A phenylalanine on a helix, lying beside a strand rich in leucine and valine, is the landmark of this site on a STAS domain-containing protein from an Actinomycetes bacterium. The binder is a nanobody, numbered sequentially along its chain. Every structure and outcome here comes from a prediction model, and no binding has been measured.

Target: MDTPAVELVVVDGQPAVRGECDLSSAADIEAFLSAFTGRTVEVDLSGVTFIDSSGLKAFLHARRRDPELRIVEPSAAVERLLRMTGTYDYLVHGTIDEDI

Starting nanobody: DVQLVESGGGLVQPGGSLRLSCAASGRSISDLLTGWFRQAPGKAREFVVAISKNFTLKDAVSLEGRFTISRDNAKNTVYLQINSLRPEDTAVYYCASRFREEIPGGNFFRSFDYWGQGTLVTVSS

This is the structural model for those sequences.
């Protein structure tokens, strides 16, 4: 079965990511997010089943490029990693933190 | 350099199913993002779903899980399985592709460079 482990979804003009955010998918996730501009981009991560530091970097790079990007509906796996790395407020609430 | 040929369209009854095929040549589908657009009479062409080696890409609101995309590398072919067909699915279905390495910002659909001629799906009782 040649089914990719990650699904990139457009929901009512906004991005969602489902499945596994890791080294194998990070570049594609970042490229996908780069296509969204304008008003606040809300990335739905409720369907993310796995995420590691490589996957997180994709969202950090996207957030640096687009200061209006926010994660919404983080899954348990996403929330755990964001809190463990101290990036939750930056990515979810949009809090500006020059130390990140 | 990339050629795409669709097949599998036809006349079906509501509730039926179809599998559309998109045979690619010139490049391996492993190097491409390949997918499907459709255009109903009198309407704008709309994105349906696409697949690459590493990810799928879809618009979840319009599809409601009735459309499934898959790849067969040995045949260099991408398939679209359409289930629970409705009259509003009547359209010309186009296969389209681009190289996978970049999705440009802005207009998502301008990133697809290669297009087939289309296959007609008609859903009527």
């Amino acid at each position: 079965m040649d089914t990719p482990a990650v699904e990139l979804v457009v929901v009512d003009g906004q991005p969602a990511v489902r499945g596994e955010c890791d080294l194998s998918s990070a570049a594609d996730i970042e490229a996908f997010l780069s296509a969204f501009t304008g008003r606040t981009v809300e990335v739905d991560l409720s369907g993310v089943t796995f995420i590691d530091s490589s996957g997180l970097k994709a969202f950090l790079h996207a957030r640096r490029r687009d200061p209006e990007l926010r994660i919404v509906e983080p899954s348990a796996a996403v929330e755990r990693l964001l809190r463990m790395t101290g990036t939750y407020d930056y990515l979810v609430h949009g809090t500006i933190d020059e130390d990140i | 350099d990339v050629q795409l040929v669709e097949s599998g369209g036809g006349l079906v009854q509501p509730g039926g199913s179809l599998r559309l095929s998109c045979a690619a040549s010139g490049r391996s589908i492993s190097d491409l993002l390949t997918g499907w657009f459709r255009q109903a009479p009198g309407k704008a062409r709309e994105f349906v779903v696409a697949i690459s080696k590493n990810f799928t890409l879809k618009d979840a609101v319009s599809l409601e899980g009735r459309f499934t995309i898959s790849r067969d590398n040995a045949k260099n072919t991408v398939y679209l399985q359409i289930n629970s067909l409705r009259p509003e699915d009547t359209a010309v279905y186009y296969c389209a592709s681009r190289f996978r390495e970049e999705i440009p910002g802005g207009n998502f659909f301008r990133s697809f460079d290669y297009w087939g001629q289309g296959t007609l799906v008609t859903v009527s009782s």

At the start, the nanobody's CDR2 runs along the target strand, with T56, K58 and framework A60 making backbone hydrogen bonds to target V6, L8 and V10. Binder F55 and L57 pack against target L8, while L57 and CDR3 residue I103 meet the helix phenylalanine, F32. Around them, binder N54, K58, R71, N73 and R100 make polar contacts with the target's acidic D2, E7 and D28.

## Candidate 1: F55W

F55W is predicted to weaken binding greatly. The original phenylalanine rests against target L8 and D28, but with tryptophan the model cannot place the nanobody reliably. The larger double ring may not fit between strand and helix.

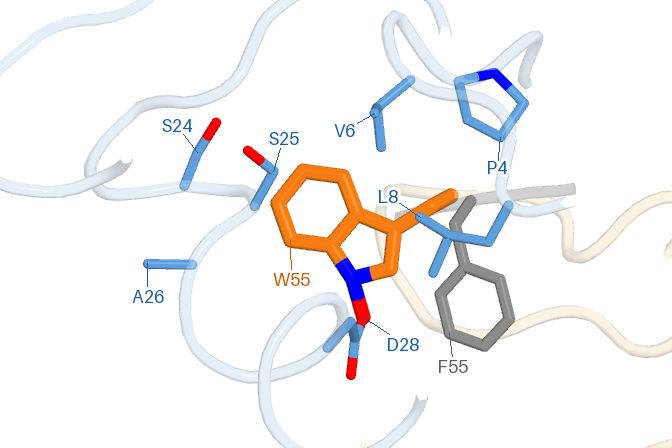
F55W near target V6, L8 and D28, with the old side chain gray, the new one orange and target residues blue. In every panel, a dashed line is a polar contact in that particular model; a bond that most other predictions lack is treated as absent in the text.

## Candidate 2: S52I

With S52I, predicted affinity is much lower. This CDR2 serine only grazes target P4, yet isoleucine leaves the complex without a dependable pose. So faint a contact does not explain the result; a bulky, branched side chain may distort the loop itself.

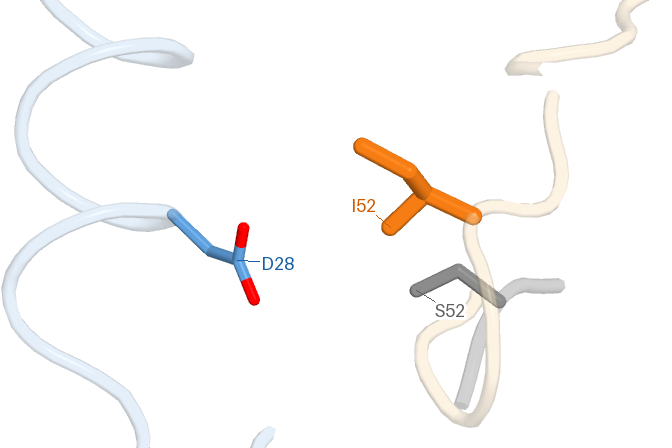
S52I with target D28.

## Candidate 3: T56S+G105S+G106M

Predicted affinity decreases sharply with T56S+G105S+G106M. Serine 56 keeps the backbone bonds to target V6 and L8 but, lacking threonine's methyl group, stops packing on P4. In CDR3, S105 merely brushes target S34 and M106 finds no lasting partner. The binder's polar links from N54 to D28, and from R71 and N73 to D2, also disappear. No single replacement can be blamed.

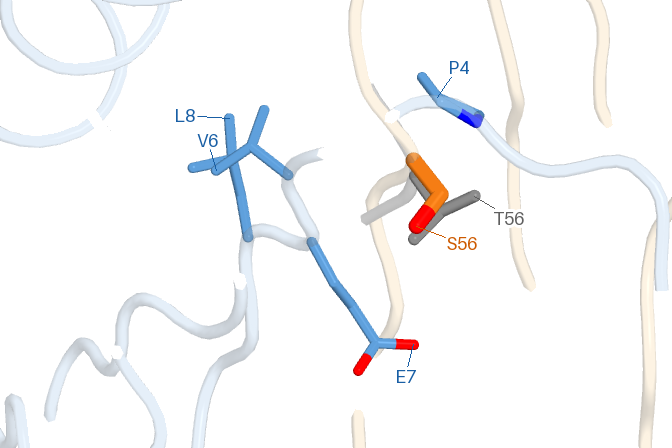
T56S beside target P4, V6, E7 and L8.

## Candidate 4: L57R

L57R makes the nanobody far less likely to bind, by the model. Leucine packs against target L8 and F32, and the arginine variant has no trustworthy placement. A charged group is probably a poor substitute between these hydrophobic side chains.

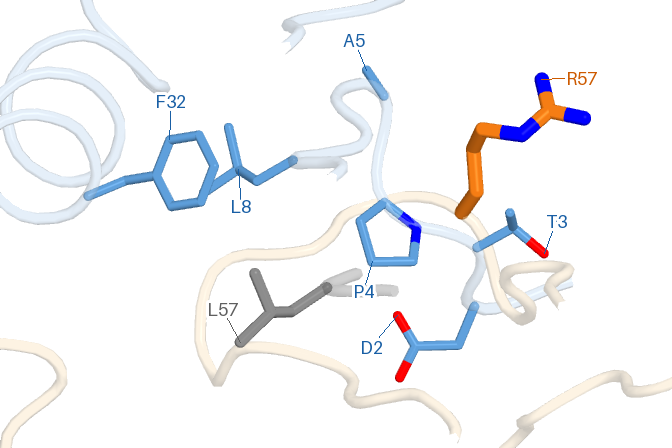
L57R, laid onto the earlier design's pose, near target L8 and F32.

## Candidate 5: F55L+D59N+I103P

For F55L+D59N+I103P, predicted affinity falls steeply. Leucine 55 still meets target D28 but packs on V6 in place of L8, and proline 103 gives up isoleucine's contact with F32. Position 59 touches V10 only lightly either way. Binder N54 also loses its bond to D28, and T56 its packing on P4. Thinner hydrophobic coverage is a plausible cause, though the replacements are not separated here.

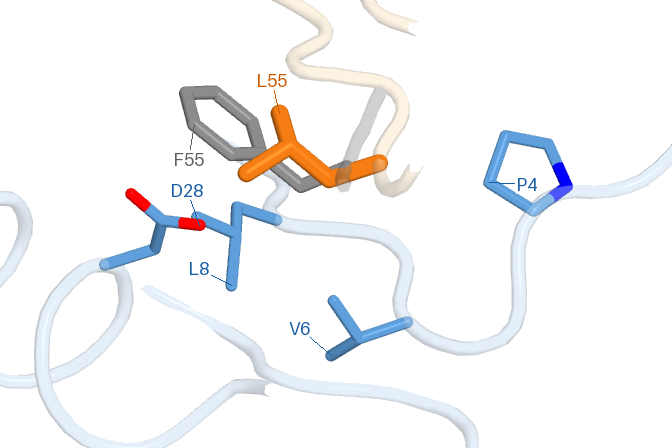
F55L among target P4, V6, L8 and D28.

## Candidate 6: K53F+N54H+G105M

K53F+N54H+G105M is predicted to weaken binding. Phenylalanine 53, like the lysine, hardly reaches target P4. Histidine 54 trades asparagine's hydrogen bond to D28 for glancing contacts, while methionine 105 gains packing on S34. That gain may be too little to repay the lost bond.

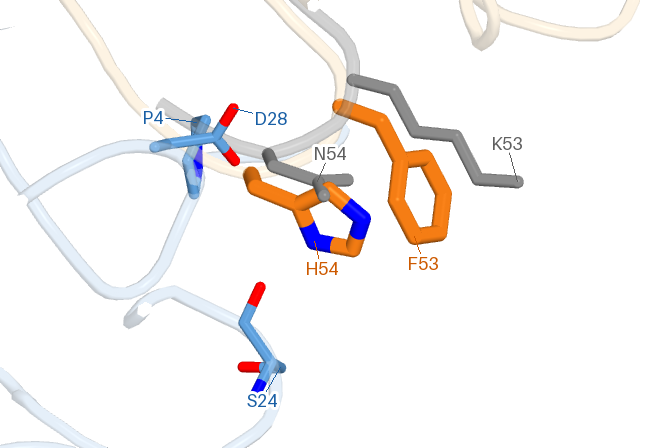
N54H and K53F with target P4, S24 and D28.

## Candidate 7: S52G+N54V+K58I

Predicted affinity is far lower for S52G+N54V+K58I, and the model settles on no reliable complex. Valine cannot make binder N54's side-chain hydrogen bond to target D28, isoleucine cannot make K58's salt bridge with E7, and glycine may loosen CDR2. Any of these could contribute.

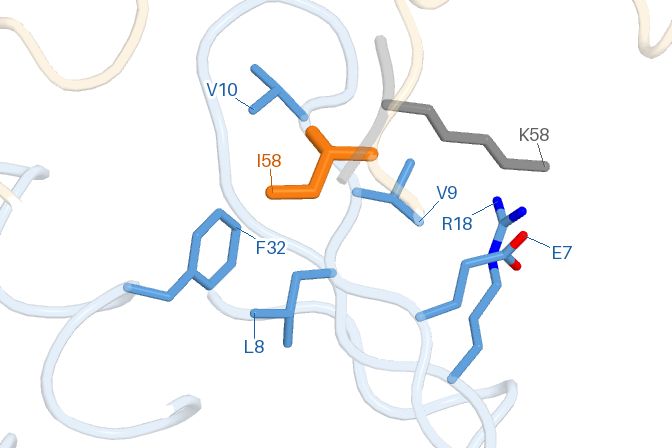
K58I, laid onto the earlier design's pose, near target E7, V9 and R18.

## Candidate 8: S30D+P104I+G106R

Predicted affinity increases with S30D+P104I+G106R. Position 30, in CDR1, stays clear of the target. In CDR3, isoleucine 104 now brushes target S34, and arginine 106 extends glycine's light contact with A35 to T37. Binder T56 and K58 stop packing on P4 and V9, though K58 also escapes the like charge of target R18. These contacts do not clearly account for the gain; exchanging proline and glycine may reshape CDR3. All three replacements are carried forward in the best design so far.

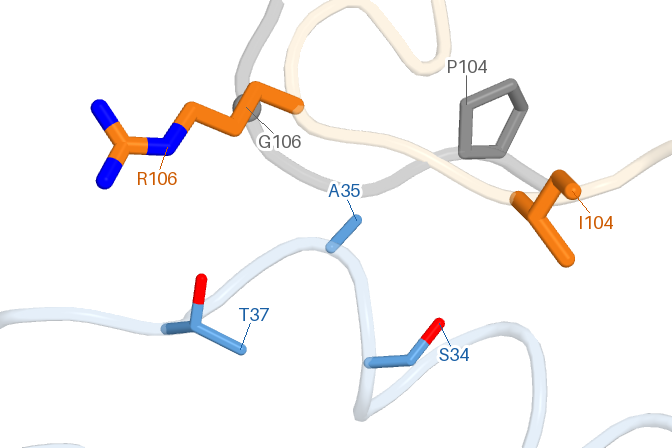
G106R and P104I beside target S34, A35 and T37.

## Candidate 9: K53R+F55P+L57I

By the model, K53R+F55P+L57I is much less likely to bind than the best design so far, and its pose is uncertain. Binder K53 has little contact to lose, but F55 covers target V6, L8 and D28, and L57 covers L8 and F32. Proline removes the aromatic ring and constrains the backbone, while isoleucine moves the branch point, so the fit around L8 may suffer from both.

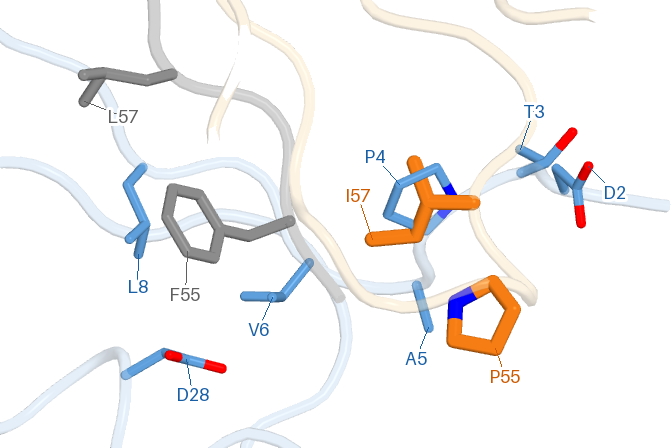
F55P and L57I, laid onto the earlier design's pose, near target V6, L8 and D28.

## Candidate 10: E102I

E102I lowers predicted affinity. Neither side chain at this CDR3 position makes a persistent contact with the target, and binder T56 even regains its packing on target P4. The contacts leave the decline unexplained.

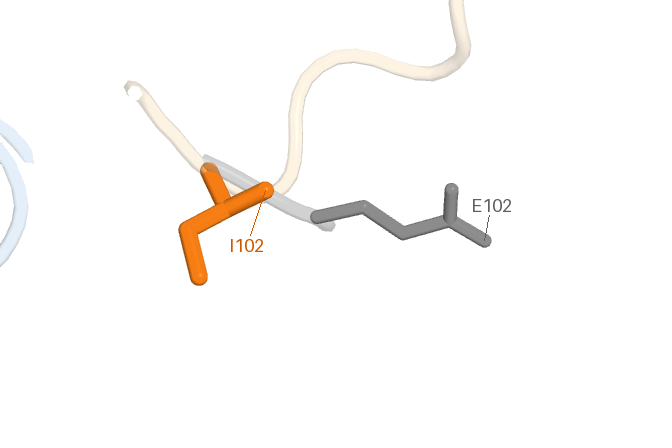
E102I, with no target residue close enough to be drawn.

## Candidate 11: K53S

K53S leaves predicted affinity essentially unchanged. Lysine and serine both just skim target P4, and binder T56 again recovers its packing there. The lysine's length and charge seem to matter little, but with no gain, K53 stays.

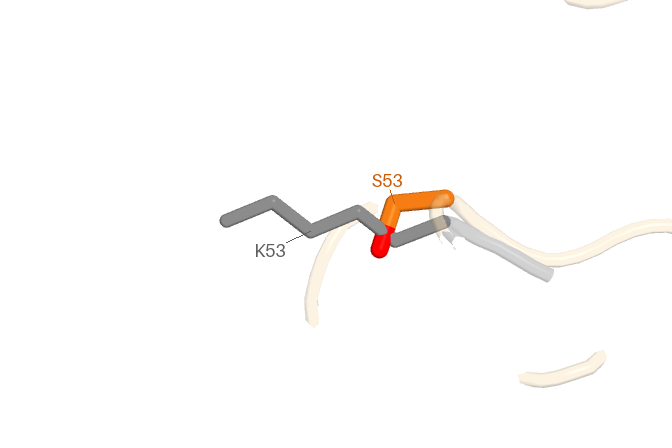
K53S, with no target residue near enough to show.

## Candidate 12: F55K

A large drop in predicted affinity follows F55K. Phenylalanine's packing on target V6, L8 and D28 gives way to a complex the model cannot resolve. Lysine could in principle pair with D28, but a flexible, charged chain apparently cannot stand in for the ring.

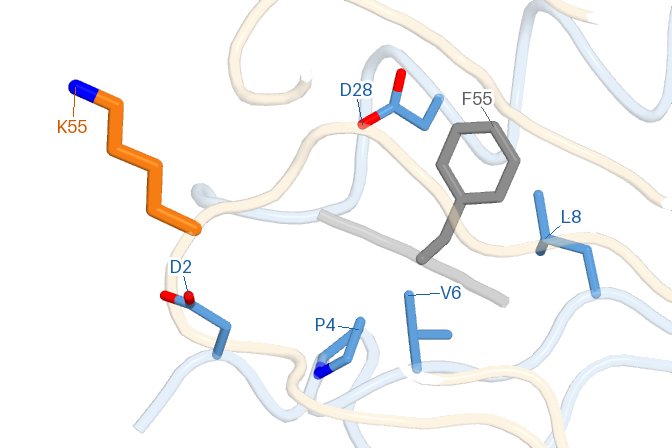
F55K, laid onto the earlier design's pose, near target V6, L8 and D28.

## Candidate 13: L57N

L57N is predicted to weaken binding severely, again with no credible pose. Asparagine is close to leucine in size, but offers a polar amide to target L8 and F32. Taken with L57R, this suggests that the position needs a nonpolar side chain.

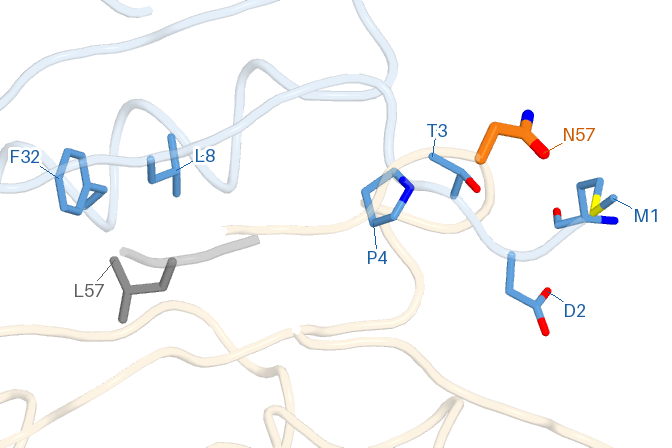
L57N, laid onto the earlier design's pose, near target P4, L8 and F32.

## Candidate 14: T56I

T56I is predicted to strengthen binding greatly. In the best design so far, threonine makes only backbone bonds to target V6 and L8; isoleucine keeps them and also packs on P4. It retains the beta branching that suits a strand while replacing the hydroxyl with hydrocarbon, probably a better match for proline's ring. Binder K58 regains its packing on V9, although R71 loses its salt bridge with D2. T56I is carried forward.

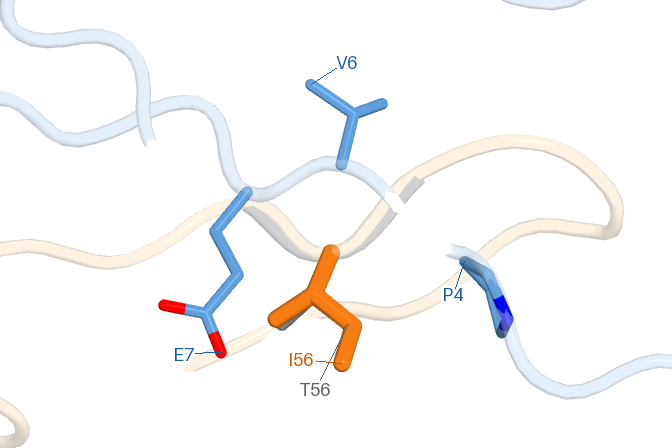
T56I beside target P4, V6 and E7.

## Candidate 15: I56V+I103N+F109Q

With I56V+I103N+F109Q, predicted affinity decreases markedly. Valine 56 preserves the backbone bonds and packs on target P4 and E7, while asparagine 103 exchanges a faint touch on A31 for packing on A35. The larger change is at 109: in the best design so far, this CDR3 phenylalanine lies against target V10, F32, A35 and F36, and glutamine holds none of them. Binder L57 and F108 also lose F32. New contacts from R106 apparently cannot compensate. F109Q is the likeliest cause, but it is not tested alone.

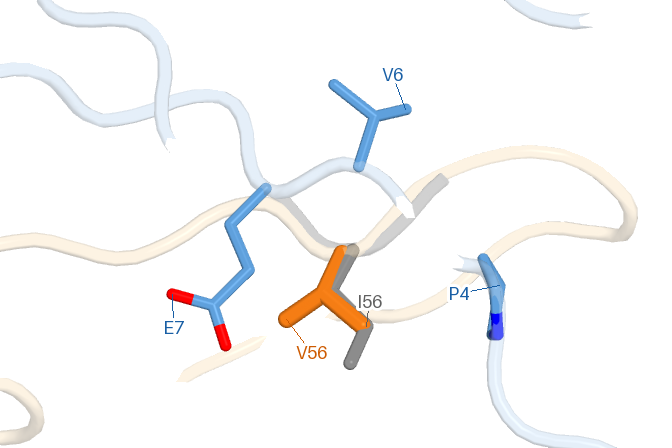
I56V with target P4, V6 and E7.

## Candidate 16: F55L

F55L on its own gives a much lower predicted affinity. Leucine retains target D28 but loses L8, as in candidate 5. Farther away, binder F108 slips off A31, and F109 off F32 and A35. Hydrophobicity alone seems insufficient at 55, where the ring may also help seat CDR3 against the helix.

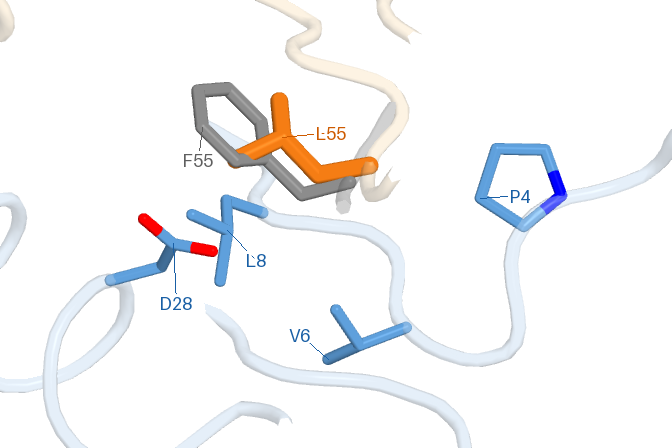
F55L near target V6, L8 and D28.

## Candidate 17: K53S+F55Y+R106L

K53S+F55Y+R106L is less likely to bind, according to the model. Serine 53 still only grazes target P4, and tyrosine 55 preserves the packing on L8 and D28. Leucine 106 cannot make the hydrogen bond that arginine now forms with T37, and binder F109 loses F32, A35 and F36. Binder N54 gains a bond to D28, and S70 packs on M1. Since K53S was neutral earlier, suspicion falls on the other two replacements.

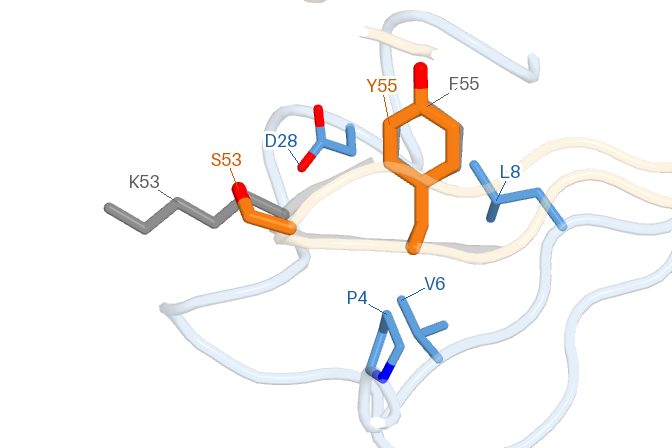
F55Y and K53S with target P4, V6, L8 and D28.

## Candidate 18: K58G

Predicted affinity is far lower with K58G. The backbone bonds to target L8 and V10 survive, but the salt bridge with E7 and the packing on E7 and V9 go with the side chain. Binder F108 and F109 lose contacts too. Backbone pairing evidently needs support, and lysine supplies both a charge and a hydrocarbon stem.

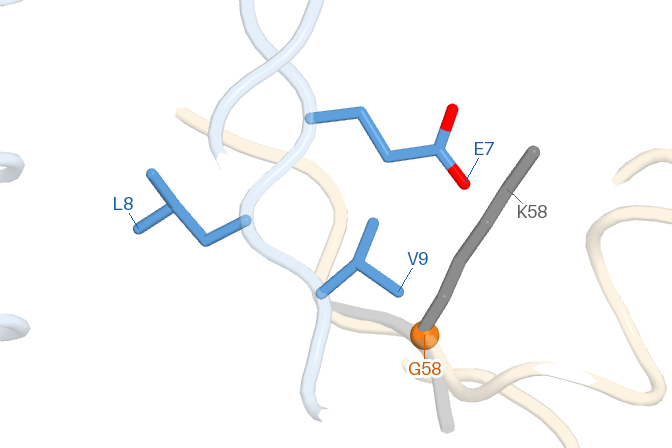
K58G beside target E7, L8 and V9.

## Candidate 19: N54K

N54K is predicted to weaken binding. In the best design so far, asparagine only lightly touches target P4, V6, S24 and D28. Lysine does the same, forming no salt bridge with D28, so the contacts offer no clear reason for the loss.

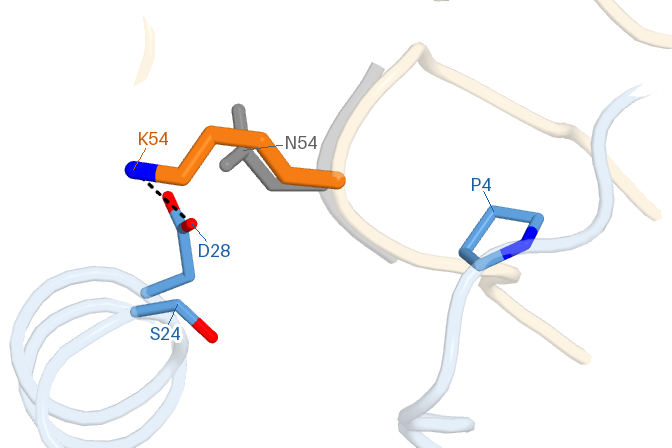
N54K near target P4, S24 and D28.

## What this target wants

The overall best design is candidate 14, carrying S30D+T56I+P104I+G106R. Its predicted affinity is far higher than the starting nanobody's, and the model is confident in its interface.

Final nanobody: DVQLVESGGGLVQPGGSLRLSCAASGRSIDDLLTGWFRQAPGKAREFVVAISKNFILKDAVSLEGRFTISRDNAKNTVYLQINSLRPEDTAVYYCASRFREEIIGRNFFRSFDYWGQGTLVTVSS

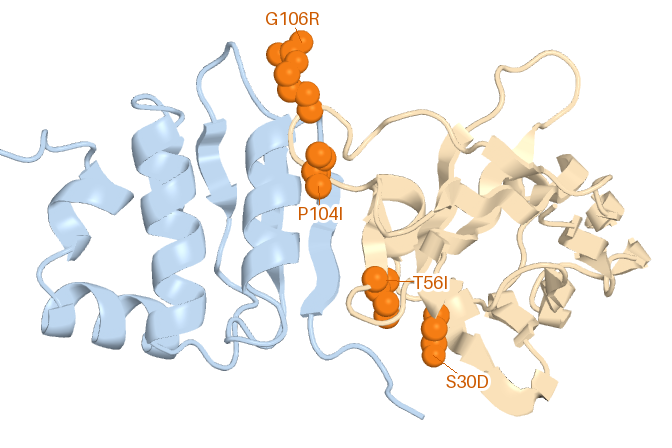
The final complex, with the target pale blue, the binder pale orange and side chains that differ from the start as orange spheres.

The predictions favor a CDR2 that pairs its backbone with target V6, L8 and V10 and supports that pairing with well-fitted side chains. They prefer phenylalanine at binder position 55 against L8 and D28, isoleucine at 56 against P4, leucine at 57 against L8 and F32, and lysine at 58 to meet E7 and V9. Binder I51 and L63 add packing on P4 and V9.

In CDR3, the favored design lays aromatic F108 and F109 over the hydrophobic patch around target F32, with R106 hydrogen-bonding to T37, although none of these is tested in isolation. Binder position 53 tolerates serine.

The predictions disfavor polar or charged side chains at 57, tryptophan, leucine or lysine at 55, isoleucine at 52 and loss of the side chain at 58. They also give no support to lysine at 54 merely because an acid lies nearby, or to isoleucine at 102, where it has no steady target partner.